Side-chain preferences of a nanobody modelled against a Flavobacteriales UPF0102 protein

The target is DCF89_09415, a UPF0102 family protein from Flavobacteriales. Its site combines a helix near the N-terminus with a strand and adjoining loops near the C-terminus. The binder is a nanobody of 124 residues. All structures and binding effects described here are model predictions, not experimental findings.

Target sequence: MTRKSAHIAIGRKGEIIALEHLRRQGHEILTTNWRHGKGELDIVSTMDQFIIITEVKTRSDSKYGEPHEDVDNRKQELLEETAEAYVNENCIDLELRFDIISITLQPQLLIDHIEDAF

Starting nanobody sequence: EVQLVESGGGLVQPGGSLRLSCAASGRTSDIFAMGWYRQAPGKGRELVAGIVPVVDDKGYADSVKGRFTISRDNAKNTLYLQMNSLRPEDTAVYYCAFLKGLGGTVTWNDPDYWGQGTLVTVSS

Folding the sequences together gives this model.
Amino acid sequence: MTRKSAHIAIGRKGEIIALEHLRRQGHEILTTNWRHGKGELDIVSTMDQFIIITEVKTRSDSKYGEPHEDVDNRKQELLEETAEAYVNENCIDLELRFDIISITLQPQLLIDHIEDAF
Amino acid sequence: EVQLVESGGGLVQPGGSLRLSCAASGRTSDIFAMGWYRQAPGKGRELVAGIVPVVDDKGYADSVKGRFTISRDNAKNTLYLQMNSLRPEDTAVYYCAFLKGLGGTVTWNDPDYWGQGTLVTVSS
Repeated sequence: MTRKSAHIAIGRKGEIIALEHLRRQGHEILTTNWRHGKGELDIVSTMDQFIIITEVKTRSDSKYGEPHEDVDNRKQELLEETAEAYVNENCIDLELRFDIISITLQPQLLIDHIEDAF
Repeated sequence: EVQLVESGGGLVQPGGSLRLSCAASGRTSDIFAMGWYRQAPGKGRELVAGIVPVVDDKGYADSVKGRFTISRDNAKNTLYLQMNSLRPEDTAVYYCAFLKGLGGTVTWNDPDYWGQGTLVTVSS
């Protein structure tokens, strides 16, 4: 397995773990990797009368520091625009919420789910 | 609702091998992660190895990496720990634990289900 292949596999594992976590928290998953223009929504779900957009950050090893990173202002604006497009396109009249899930896989699993992150 | 029973502990010489088993019963479909912990006399309980079944991701403490292997058999609802090249410092009560993952932060610090433990003694 090349380093590139290992990186892609770890990111995909992070996405699967995040989806499982959200389902266990009571989310209904609507779509993943939804693209519109230059934007992409990692996970779109609904719970408690919200449409929830979840950004997933995955690290393969805790030695590389904290498993979470802030989403900068430019990224936030793009996510907000992309989420607006999603709800308009699907005729959804629910409040938007933006979450971050940070995942570290090795040596120990750590999931840190930050609700209403911005 | 989930019951865990460990077996396979015992006395073994340094350099030897043991395989621990953890038989699970009850409703296991809700389990997010499974692991093996150990507690040496006078010490805290530490995670030795863990598995996240949905992605078959396995992790190990540095002290056992390369020597221990975690695995499971879905058909038998059993978690295993193969322990090779055992050392005296591996002497501990070994526990199997299952994690439901129902919280904003999911870590190995607070498993939902524990077995009774099985003693492993590594001594000449």

Numbering runs sequentially along each chain rather than by an antibody scheme. Initially, the binder's CDR1 and CDR2 loops cover the target helix from K13 to R24, and CDR2 also reaches target Q106. CDR3 runs beside the target strand, forming backbone hydrogen bonds with its I111 and H113. Each round edits the best design so far and is compared with it.

The first round makes G103→L, and the variant's affinity is estimated to be far lower than that of the starting design. The CDR3 glycine only grazes target H21 and Q25, and with leucine the binder cannot be placed reliably. Glycine may supply a backbone shape or a close fit that a side chain disrupts.

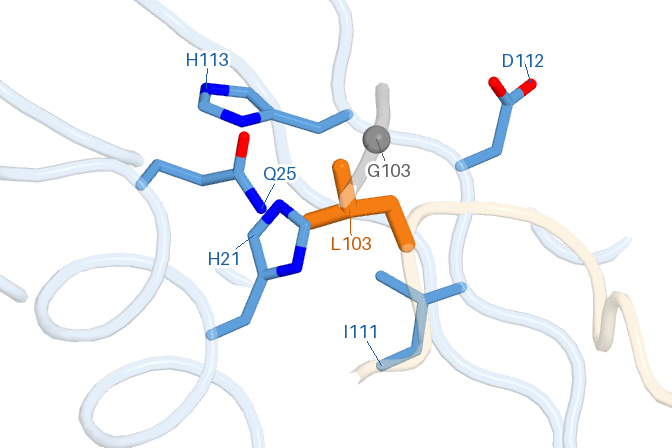
G103→L near target H21, Q25 and I111, overlaid on the earlier pose, with the old side chain gray, the new one orange and target residues blue. In every panel, a dashed line is a polar contact in that particular model; the text counts only contacts that most of the models share.

After F32→Y + V54→P + G104→A, the binder is predicted to hold the target much more loosely. Beforehand, F32 in CDR1 lies against target I17, E20, R24, L109 and I111, V54 in CDR2 meets target I16, and G104 in CDR3 pairs with the backbone of target H113. The variant has no dependable pose, and the loss cannot be assigned to any one edit.

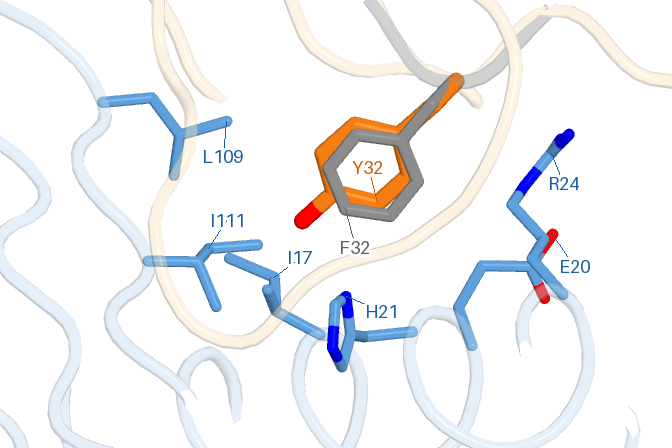
F32→Y overlaid on the earlier pose, among target I17, E20, R24, L109 and I111.

The next round, V52→W + G101→Q + L102→Y, is computed to be strongly unfavorable. V52 in CDR2 rests on target I17, while the two CDR3 residues skim the helix end around target Q25. All three side chains grow, so crowding is plausible, but the new arrangement is too uncertain to show it.

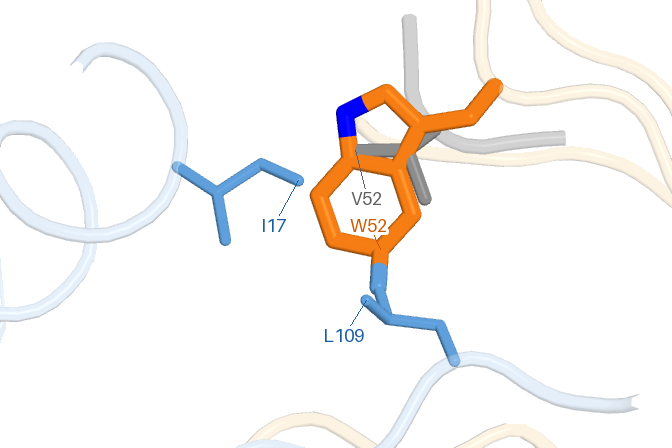
V52→W beside target I17 and L109.

D30→G + G101→E + L102→P seems, in the model, to diminish affinity sharply. The backbone of D30 in CDR1 had hydrogen-bonded to target R24, and no trustworthy pose remains. Exchanging glycines and introducing proline alter the shapes a loop can adopt, which could disturb either CDR1 or CDR3.

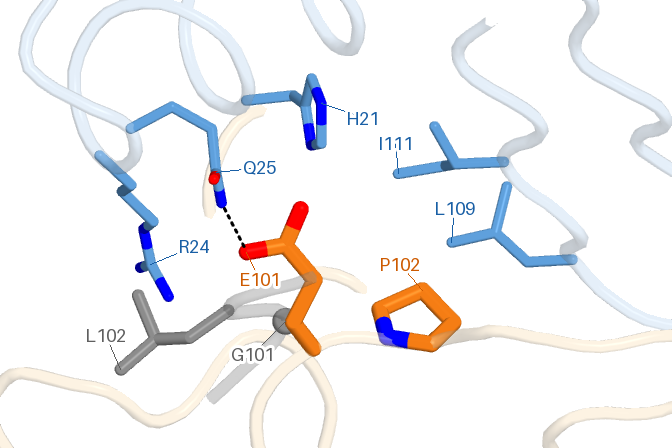
G101→E + L102→P near target H21, R24 and Q25.

The D57→E variant's affinity is estimated to be higher than that of the starting design. Glutamate at this CDR2 position keeps the salt bridge to target K13 and the hydrogen bond to target Q106, and adds contact with target L105. Its extra methylene probably lets it lean on the leucine while the charge stays paired. The edit is carried forward.

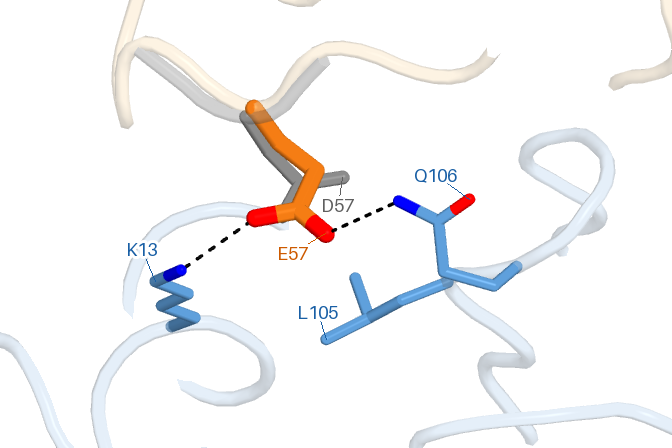
D57→E with target K13, L105 and Q106.

With G59→A + G101→T + T105→S, the binder is expected to grip far more weakly than the best design so far. Its two glycines had only marginal contacts, G59 with target Q106 and P107 and G101 with target H21 and Q25, while its T105 had hydrogen-bonded to target D112. Serine retains a hydroxyl, yet the complex is no longer well defined, and the contacts do not explain why.

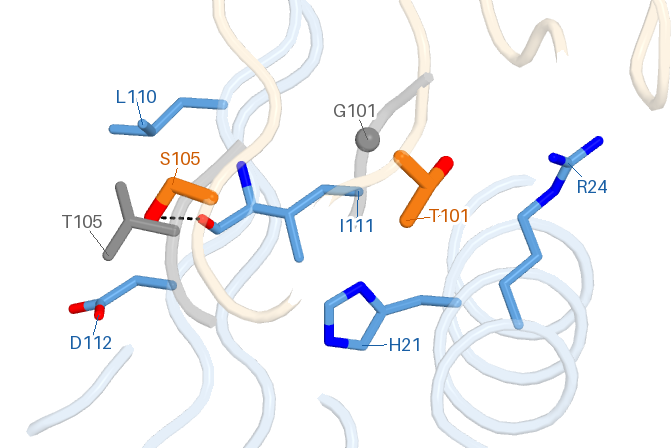
T105→S + G101→T with target H21, R24, L110 and D112.

F32→L + K58→D + G103→R is predicted to be highly unfavorable. The set removes the aromatic ring between the target's helix and strand, reverses the charge of a CDR2 residue whose backbone bonds to target Q106, and again gives binder position 103 a side chain. No reliable pose emerges, and any of the three could be responsible.

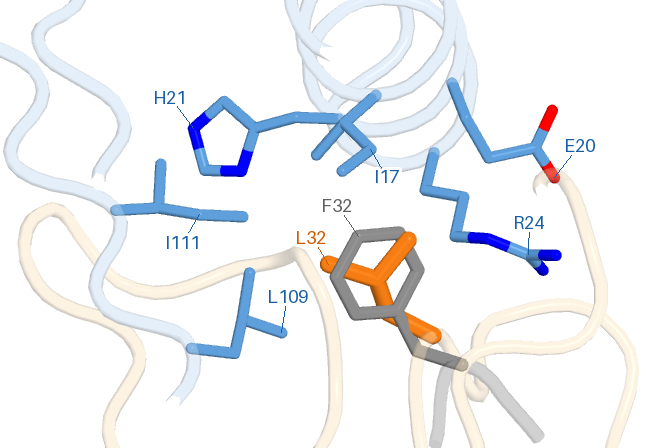
F32→L among target I17, E20, R24, L109 and I111.

K100→W appears to reduce the modelled affinity. This CDR3 residue keeps its backbone hydrogen bond to target R24, and the tryptophan ring adds no contact. Nearby, a backbone bond to target Q25 passes from binder L102 to G101. That suggests a shift in the loop, though it does not clearly account for the loss.

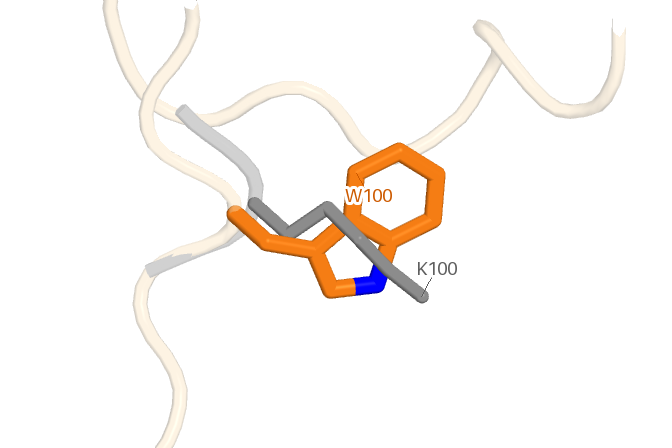
K100→W, with no target residue close enough to be drawn.

For E57→Y, estimated affinity falls far below that of the best design so far. Tyrosine touches target L105 and Q106 and bonds to the L105 backbone, but the salt bridge to target K13 disappears, as do the hydrogen bonds from binder positions 57 and 58 to target Q106. Binder V52 also leaves target L109, while binder L102 gains contact with target R24. Since both aspartate and glutamate do better, the negative charge probably matters.

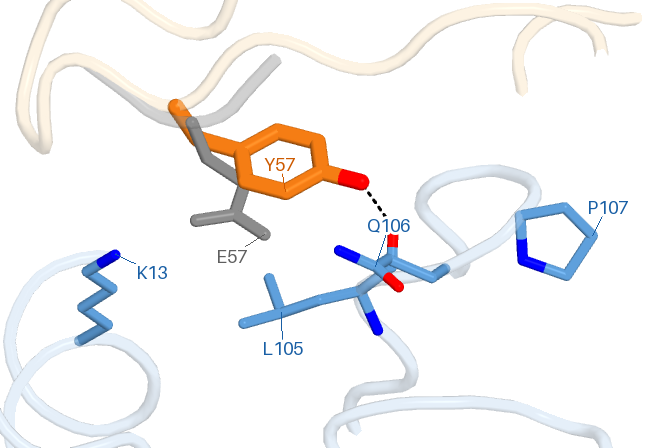
E57→Y with target K13, L105, Q106 and P107.

After V55→S, the binder's predicted hold is much looser. The CDR2 valine sits against target K13, I16 and I17, whereas the serine variant finds no settled placement. A small polar group is presumably a poor cover for two isoleucines and the hydrocarbon stem of a lysine.

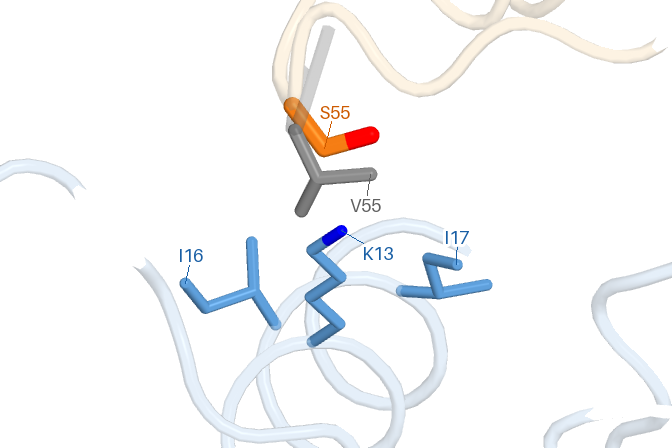
V55→S overlaid on the earlier pose, beside target K13, I16 and I17.

V52→E + V55→L + K100→E is computed to be very unfavorable. It puts a charge where binder V52 now meets target L109, enlarges the residue covering target I16 and I17, and reverses the charge at binder position 100. Burying glutamate against leucine would be costly, but with the pose unresolved and the edits combined, that remains conjecture.

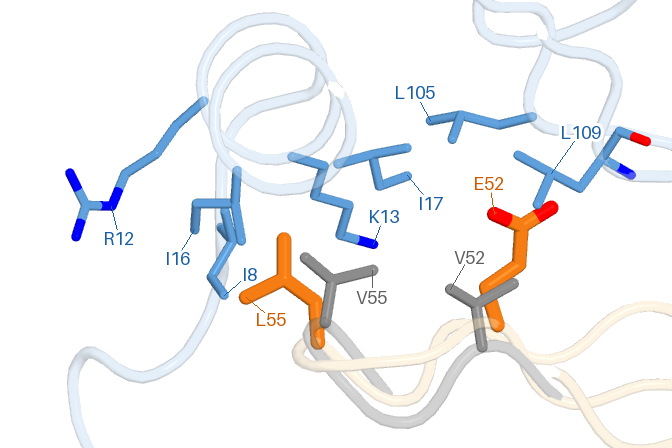
V55→L + V52→E overlaid on the earlier pose, near target K13, I16, I17 and L109.

W108→Y seems to enhance the predicted affinity. Both rings at this CDR3 position lie against target Q108 and L109, and the backbone bond from binder L102 to target Q25 is lost, so the contacts offer no clear explanation. The smaller ring may simply fit this loop more comfortably. Tyrosine joins E57 in the best design so far.

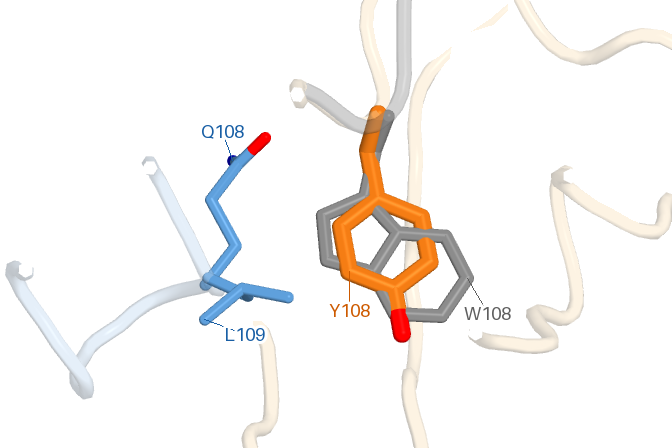
W108→Y against target Q108 and L109.

The V106→F variant is estimated to have much lower affinity. This CDR3 valine both pairs with the backbone of target I111 and touches its side chain, and with phenylalanine the binding geometry becomes uncertain. Valine suits an extended strand, and a bulky ring may push the paired backbones apart.

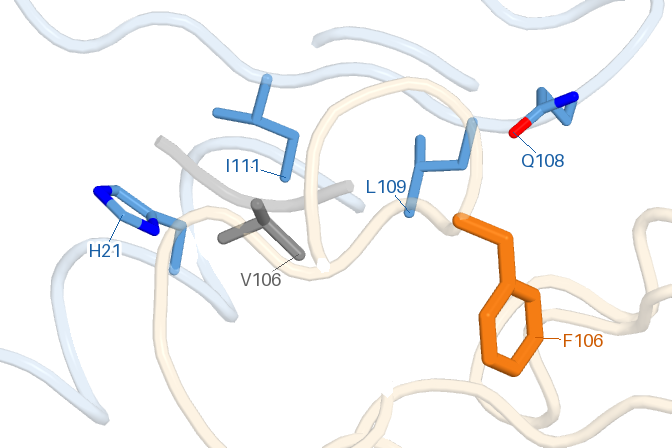
V106→F overlaid on the earlier pose, near target H21, L109 and I111.

Following G103→D, the binder is modelled as holding on far less tightly. It adopts a different pose, in which aspartate only brushes target E20, whereas glycine had been near target H21 and Q25. As both nonpolar leucine and acidic aspartate fare badly alone, the likely problem is having any side chain here.

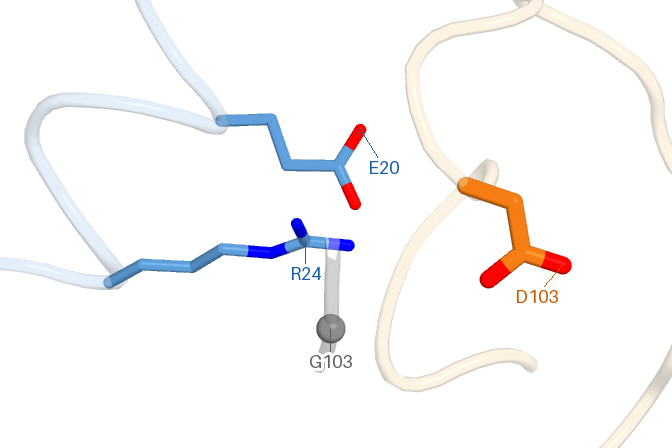
G103→D near target E20 and R24, with the old binder laid onto the new pose.

V52→W, now made alone, is predicted to be strongly unfavorable. Where valine touches target L109, tryptophan reaches target I17, L109 and I111, and binder V54 gains contact with target E20. The additional contact brings no benefit, perhaps because the large ring strains the fit between the target's helix and strand.

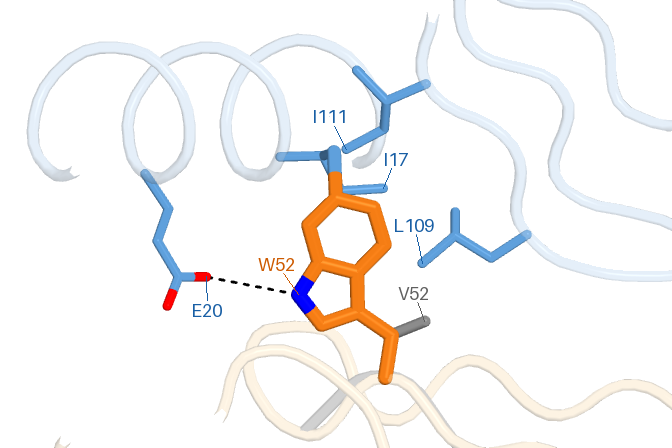
V52→W among target I17, E20, L109 and I111.

S29→D + V54→I + G104→T appears to raise the computed affinity. Position 29 in CDR1 remains at the fringe of target R24, although aspartate could attract it electrostatically. Binder I54 keeps the contact with target I16 and extends to target E20. Binder T104 preserves the backbone bond to target H113 and adds side-chain contact with target H113 and E115. All three edits are carried forward, though this round cannot apportion the gain.

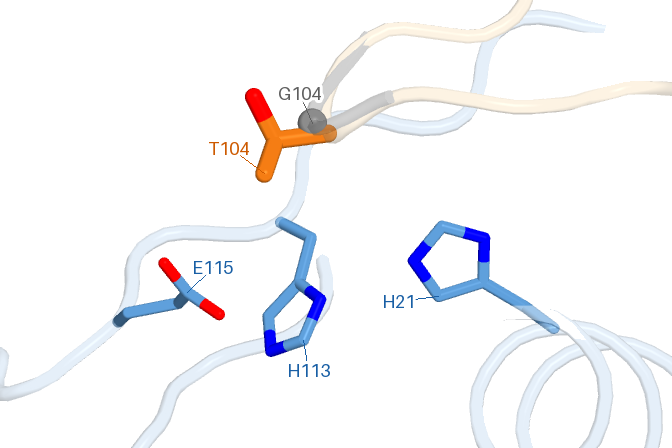
G104→T with target H21, H113 and E115.

The reversion I54→V gives an estimated affinity close to that of the best design so far. Valine loses target E20 but still meets target I16. The preceding gain therefore probably comes from binder D29, T104 or both, with the new contacts pointing toward T104. Isoleucine stays in the design.

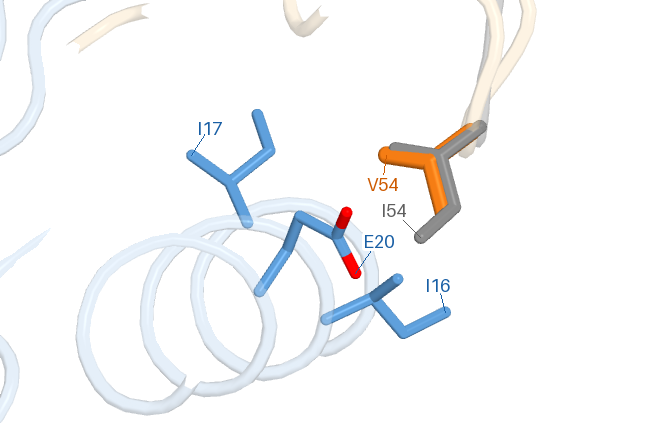
I54→V beside target I16, I17 and E20.

After F32→Y alone, the binder is predicted to hold the target more loosely. Tyrosine keeps the contacts with target E20, R24, L109 and I111, and also touches target I17 and hydrogen-bonds to its backbone. The new bond may not repay the cost of stripping water from a hydroxyl in partly nonpolar surroundings, and phenylalanine is retained.

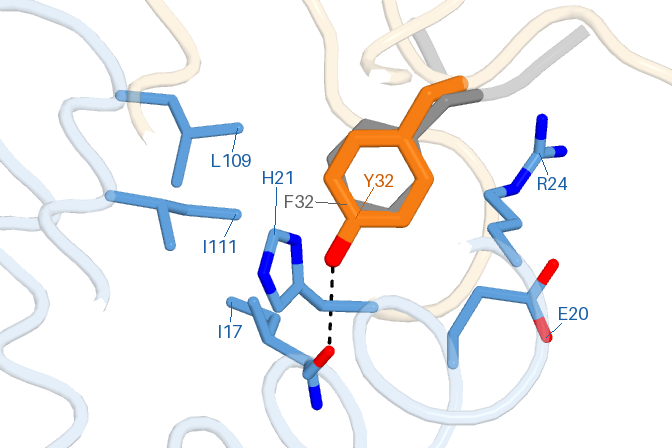
F32→Y among target I17, E20, R24, L109 and I111.

The best design overall carries S29→D + V54→I + D57→E + G104→T + W108→Y. Its predicted binding is far stronger than that of the starting design, and its interface is modelled with confidence.

Final nanobody sequence: EVQLVESGGGLVQPGGSLRLSCAASGRTDDIFAMGWYRQAPGKGRELVAGIVPIVDEKGYADSVKGRFTISRDNAKNTLYLQMNSLRPEDTAVYYCAFLKGLGTTVTYNDPDYWGQGTLVTVSS

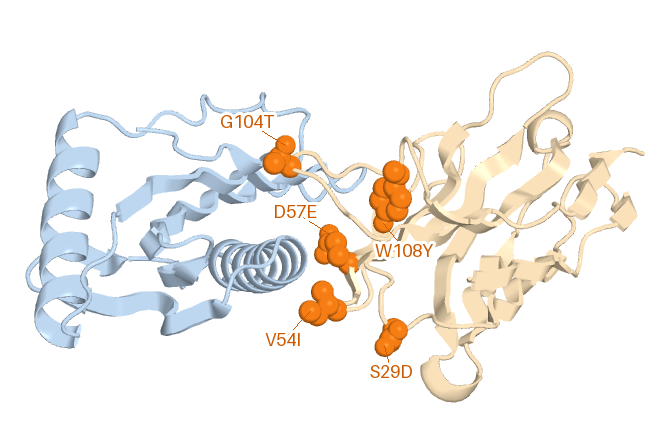
The whole final complex, with the target pale blue, the binder pale orange and side chains that differ from the start as orange spheres.

For this target, the predictions favor closely fitting nonpolar side chains over the helix and the adjacent strand. On the binder, these are phenylalanine at 32, valine at 52 and 55, and valine or isoleucine at 54, together covering target I16, I17, L109 and I111. Target K13 and Q106 are best served by an acid at binder position 57, preferably glutamate. Along the target's I111 and H113, the favored CDR3 keeps its backbone pairing, with valine at 106 and threonine at 104, the latter supported only in combination with other edits. Binder position 103 is best left as glycine, and tyrosine is preferred to tryptophan at binder position 108. The predictions argue against large rings at binder positions 52, 57, 100 and 106, an added hydroxyl at 32 and serine at 55, and they show that more contact need not mean tighter modelled binding.